Target, the SbtR-like C-terminal domain of a transcriptional regulator from the Terrabacteria group: MLIASEGLPHAALARWVDFFVDFLVTKHGLAEVSPSNDPAFKSLHSYFLDRLVPICAQLLEAAASAGEILPDTDPTELLRGIGNLCIGAENNPRYNARRMVRLLIAGLSRQ

Starting design, an 80-residue minibinder: SAEEKRSVLKRLIALAKSELDFAVEDGEEQRRALERLMKYVKEQPLTEEEFDAIIERVVAYTRVLIDKIVEKMRRPANGQ

The site is a largely helical face of the target, rich in aromatic residues (Trp16, Phe19, Phe20, Phe23, Phe41, Tyr47, Phe48) and bordered by loops carrying Lys27, His28 and Asp38. The binder meets it with helices 1 and 3. Every structure and binding outcome here comes from computation rather than experiment.

The first design carries G79N, and its predicted binding resembles that of the starting design. Neither glycine nor asparagine at this binder loop position makes lasting contact with the target. The starting design remains the current lead.

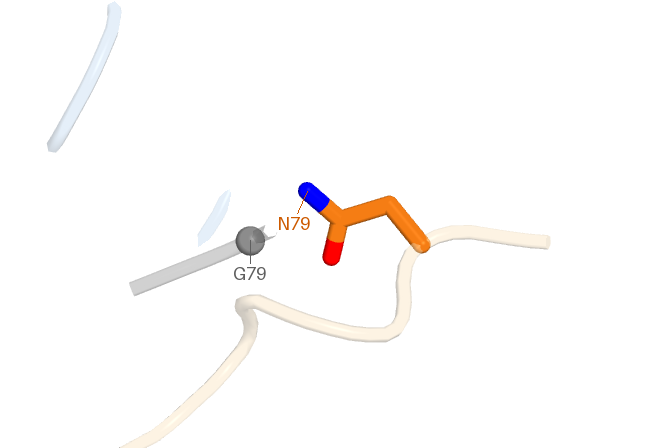
G79N, with no target residue near enough to draw; close-ups show old side chains in gray, new ones in orange and target residues in blue. In every panel, a dashed line is a polar contact in that particular model; the discussion ignores those that don't recur across predictions.

The S18A, M73Y design is predicted to bind far less tightly than the current lead. Ser18 in binder helix 1 hydrogen-bonds to the target's His28 and Lys27 backbone, bonds that alanine loses. Met73 in helix 3 nestles among the target's Phe19, Phe20, Phe23, Phe48 and Leu52, whereas Tyr73 lies against Ile3 and Ile55 in a displaced complex. Either mutation could be responsible.

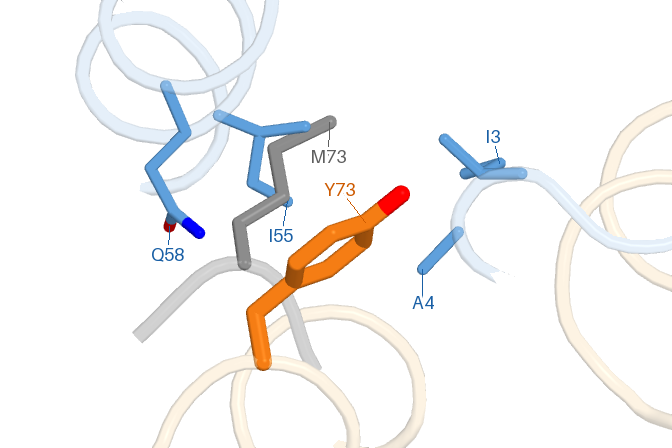
M73Y near target Ile3, Ala4, Ile55 and Gln58, with the old binder overlaid on the new pose.

With S18L and D67V, the binder is expected to hold the target far less firmly. Leucine and valine cannot make the side-chain hydrogen bonds that Ser18 and, in helix 3, Asp67 offer the target's His28 and Tyr47. No reliable arrangement of the complex emerges, so the new contacts are unknown.

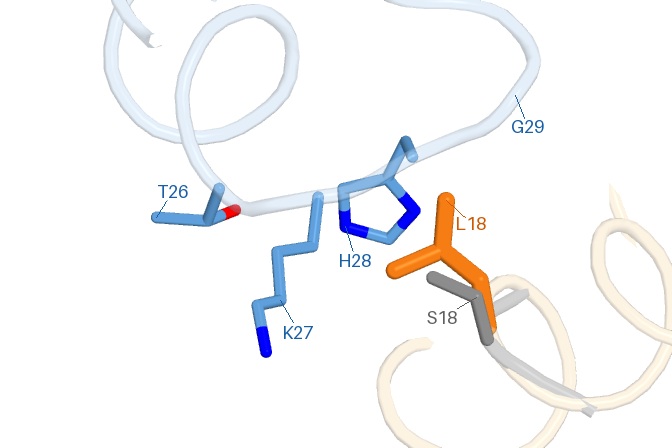
S18L laid onto the earlier pose, beside target Thr26, Lys27, His28 and Gly29.

L15W appears to leave predicted affinity far lower. Leu15 in binder helix 1 sits against the target's Gly29, Leu30 and Phe41. Trp15 instead meets target Trp16, the binder moves, and its Met73 loses target Phe19 and Phe48. The large indole may be hard to accommodate in this particular design.

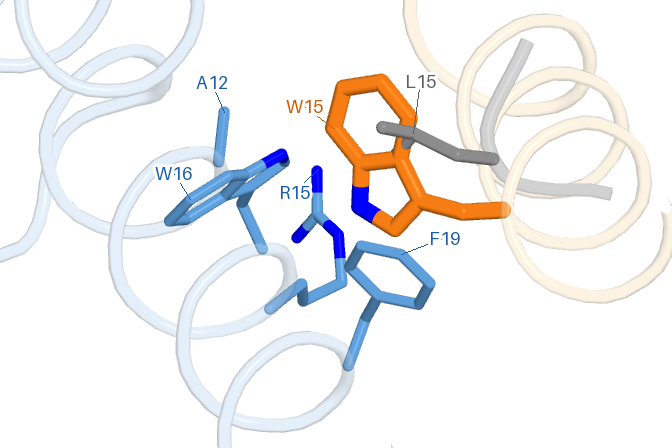
L15W near target Ala12, Arg15, Trp16 and Phe19, with the old binder overlaid on the new pose.

Predicted affinity goes up for E19Y with T62I. In binder helix 1, Glu19 holds a charge against the target's Phe23, His28 and Leu30, while Tyr19 lays a ring against Phe23, Val33 and Phe48. In helix 3, Ile62 keeps threonine's contact with target Leu44 using a wholly nonpolar side chain, and binder Arg63 gains a hydrogen bond to target Ser43. Both mutations plausibly suit this oily surface, though their contributions cannot be separated. This design becomes the current lead.

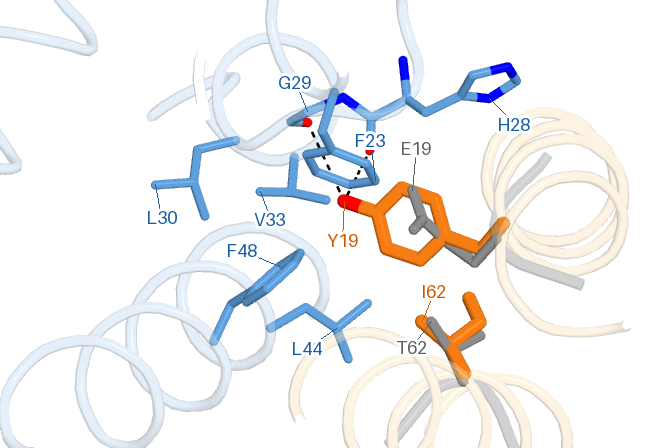
E19Y and T62I among target Phe23, His28, Leu30, Val33, Leu44 and Phe48.

Computed binding by the R11K, M73Q design trails that of the current lead. Lys11 in helix 1 keeps arginine's contact with target Phe41 but loses Pro35. Gln73 hydrogen-bonds to target Trp16 and, backbone to backbone, to Leu2, yet gives up Phe20 and Phe23. A polar amide may be a poor match for that aromatic cluster, although the lysine could also contribute.

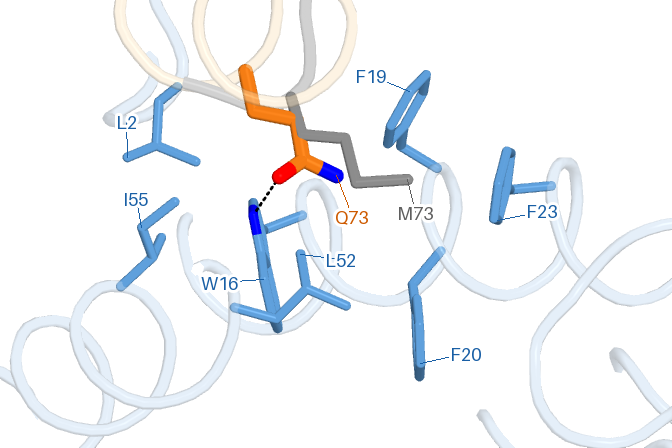
M73Q with target Leu2, Trp16, Phe19, Phe20 and Phe23.

The L12Y design is modelled as binding less tightly than the current lead. Leu12 in helix 1 rests on the target's Ala40 and Phe41. Tyrosine keeps these, reaches Leu44, and hydrogen-bonds to Asp38 and the Phe41 backbone. However, binder Val8, Arg11 and Tyr19 lose target Asp38, Phe41 and Phe48 respectively, suggesting that the larger ring gains its contacts at its neighbors' expense.

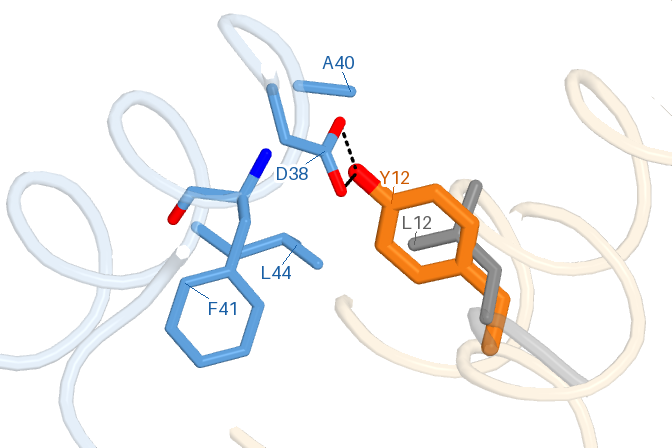
L12Y against target Asp38, Ala40, Phe41 and Leu44.

With M73F, the binder is predicted to grip the target more firmly. Phe73 retains methionine's backbone hydrogen bond to target Trp16 and its contacts with Phe19, Phe20 and Phe23, and adds nonpolar contact with Trp16 and Leu52 as the binder resettles. A rigid ring with no polar group likely complements this cluster well. The earlier tyrosine differs only by a hydroxyl, but its pairing with S18A prevents a direct comparison. M73F joins the current lead.

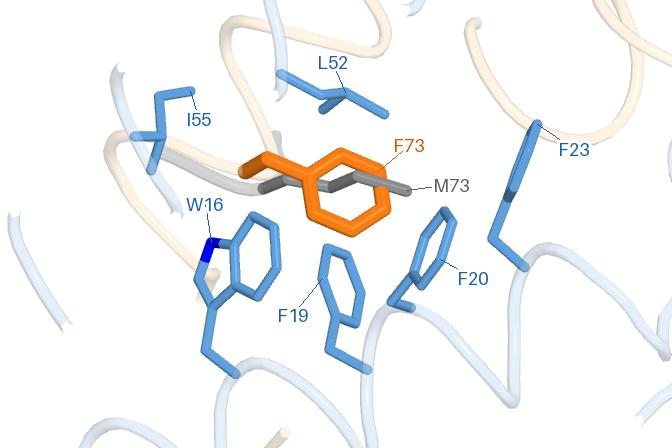
M73F among target Trp16, Phe19, Phe20, Phe23, Leu52 and Ile55.

V8T with P76V seems to leave computed affinity higher. Thr8 in helix 1 is about the size of valine and adds a hydrogen bond to target Asp38, which valine merely touches. In helix 3, Pro76 has no lasting target contact, whereas Val76 meets target Trp16 and Phe19. The binder repositions, bringing its Ala77 against target Leu59. Either end of the interface could supply the gain, and both mutations enter the current lead.

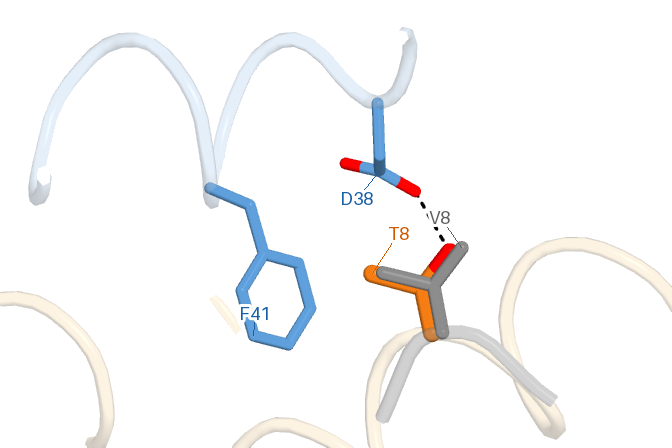
V8T beside target Asp38 and Phe41.

Predicted affinity stays about the same for R63K with D67S, both in helix 3. Lys63 lacks arginine's hydrogen bond to target Ser43 but touches Leu44 as well as Tyr47. Ser67 only grazes target Tyr47, giving up aspartate's hydrogen bond to it and a salt bridge with Arg51. These polar links appear dispensable here, and the current lead is unchanged.

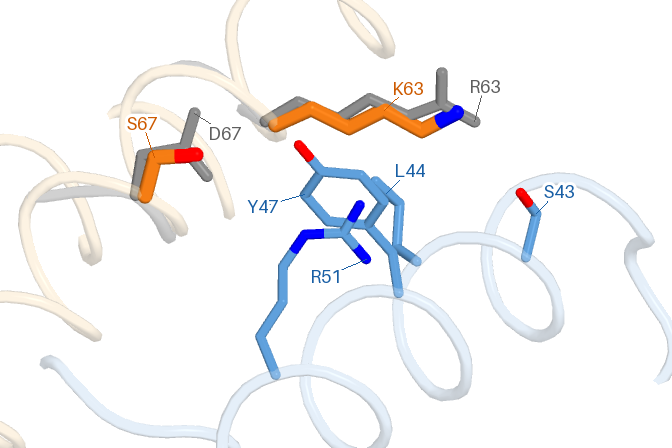
R63K and D67S facing target Ser43, Leu44, Tyr47 and Arg51.

Modelled binding by the Y19T design is comparable to that of the current lead, which stays in place. Tyr19 contacts the target's Phe23, His28 and Phe48, while the small threonine just brushes Leu30. Binder Leu15 and Ile66 pick up target Gly29 and Leu30, perhaps compensating. The ring therefore seems unnecessary at this stage, which hints that T62I may have mattered in the earlier pair.

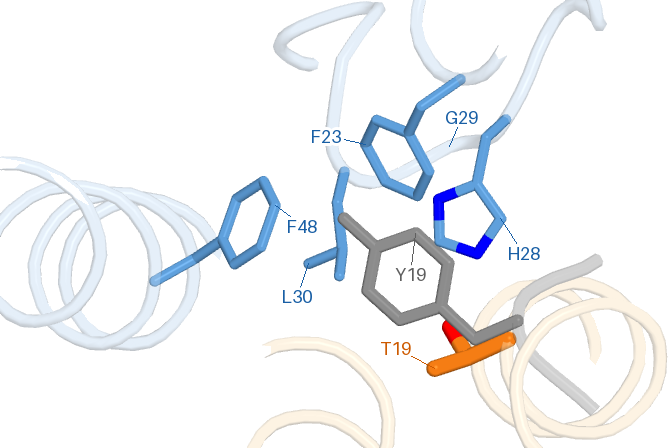
Y19T near target Phe23, His28, Gly29, Leu30 and Phe48.

The F22Y design is expected to bind about as tightly as the current lead. In helix 1, the ring still lies against the target's Phe23 and His28, though no longer Phe19. The added hydroxyl finds no hydrogen-bond partner on the target, and the mutation is not kept.

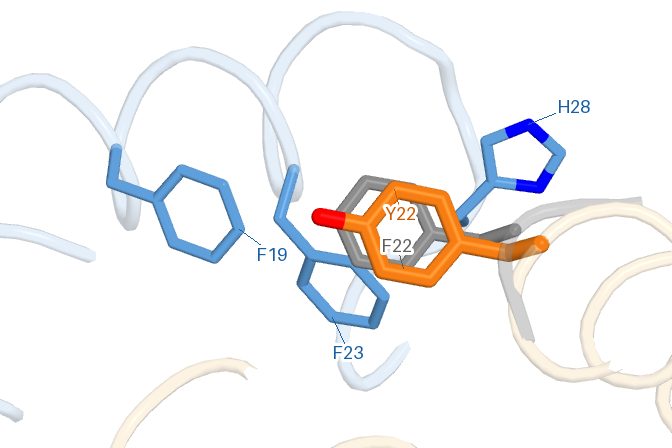
F22Y beside target Phe19, Phe23 and His28.

With L15Q and Y19D, the binder is predicted to hold on about as firmly. Gln15 trades leucine's contact with target Phe41 for Leu30, and Asp19 drops tyrosine's aromatic contacts, only skimming Leu30. Binder Ser18 and Phe22 also lose some contact with target His28. The contacts do not explain why these losses cost so little. Neither mutation is carried forward.

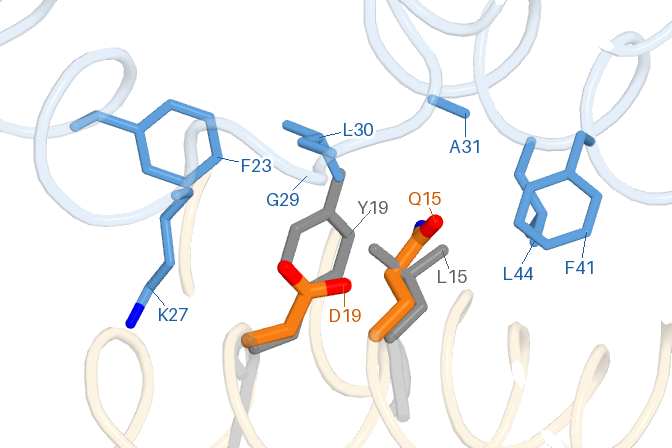
L15Q and Y19D near target Phe23, Lys27, Gly29, Leu30 and Phe41.

R63E with I66V appears to leave predicted affinity roughly where it is. Glu63 reverses the charge and loses the hydrogen bond to target Ser43 but still leans on Tyr47. Val66, also in helix 3, is a little smaller than isoleucine and keeps its contacts with target Tyr47 and Phe48. Preserved packing probably accounts for the tolerance, and the current lead stands.

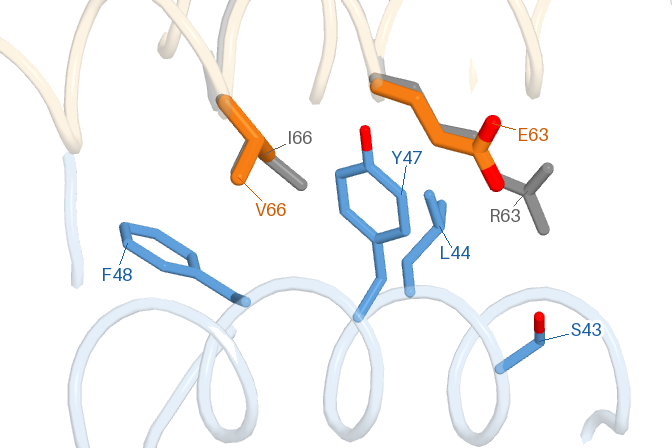
R63E and I66V against target Ser43, Leu44, Tyr47 and Phe48.

Predicted affinity goes down for R63F with A77D. Phe63 touches the target's Leu44 and Tyr47 without bonding to Ser43. Asp77 loses alanine's nonpolar contact with target Leu59 and makes only glancing contact with Ala12 and Arg15. Binder Thr8, Leu12 and Val59 also lose packing against the target. Since position 63 tolerates lysine and glutamate, the charge at 77 is a plausible cause, but the bulky phenylalanine cannot be excluded.

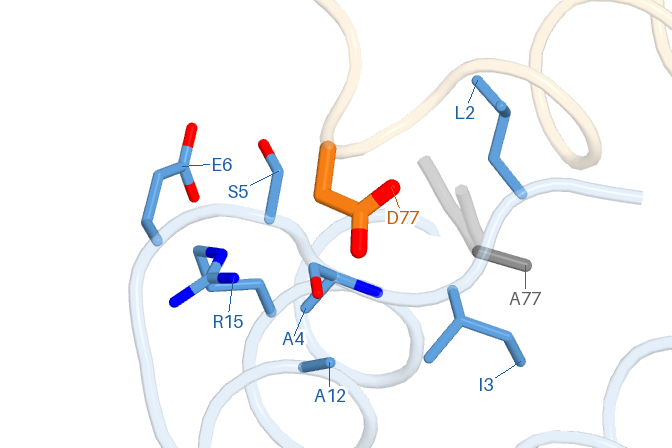
A77D near target Leu2, Ile3, Ala12 and Arg15, with the old binder overlaid on the new pose.

Computed binding by the L15W, K72E design resembles that of the current lead. Trp15 keeps leucine's contact with target Phe41 and adds Ala31 and Leu44, while binder Leu12 loses target Ala40. Glu72 in helix 3 touches target Phe19 just as lysine does. The contrast with L15W in the starting design suggests that room for tryptophan depends on the rest of the binder. Neither mutation is kept.

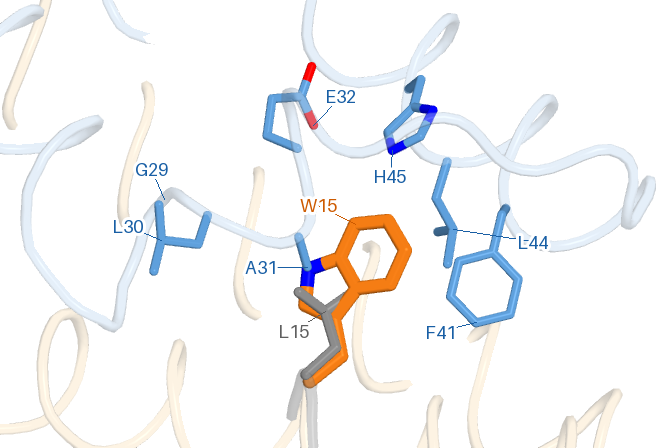
L15W among target Gly29, Leu30, Ala31, Phe41 and Leu44.

The best design overall carries V8T, E19Y, T62I, M73F and P76V. It is predicted to bind far better than the start, with a confidently modelled interface.

Final design: SAEEKRSTLKRLIALAKSYLDFAVEDGEEQRRALERLMKYVKEQPLTEEEFDAIIERVVAYIRVLIDKIVEKFRRVANGQ

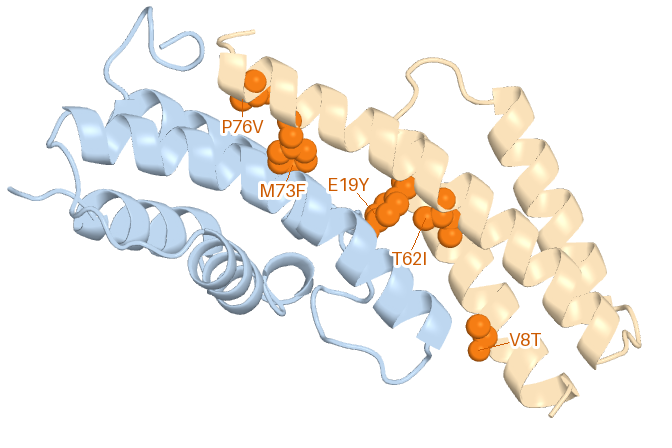
The final complex, with the target in pale blue, the binder in pale orange and the side chains that differ from the start as orange spheres.

For this target, the predictions favor a nonpolar face on binder helix 3. The clearest preference is phenylalanine at 73, set among the target's Trp16, Phe19, Phe20, Phe23 and Leu52. Val76 and Ala77 extend that patch, while Ile62, isoleucine or valine at 66, Ile69 and Val70 cover the target's Leu44, Tyr47 and Phe48. On binder helix 1, the favored arrangement has threonine at 8 for target Asp38, leucine at 12 for Phe41, serine at 18 for the Lys27–His28 loop, and an aromatic ring at 22 for Phe23.

Binder positions 19, 63, 67, 72 and 79 appear permissive in the designs that test them. The predictions argue against tyrosine at 12 and make tryptophan at 15 a context-dependent risk. On the weaker evidence of paired mutations, they also discourage replacing Ser18 with a nonpolar residue, putting a polar group at 73, or placing aspartate at 77.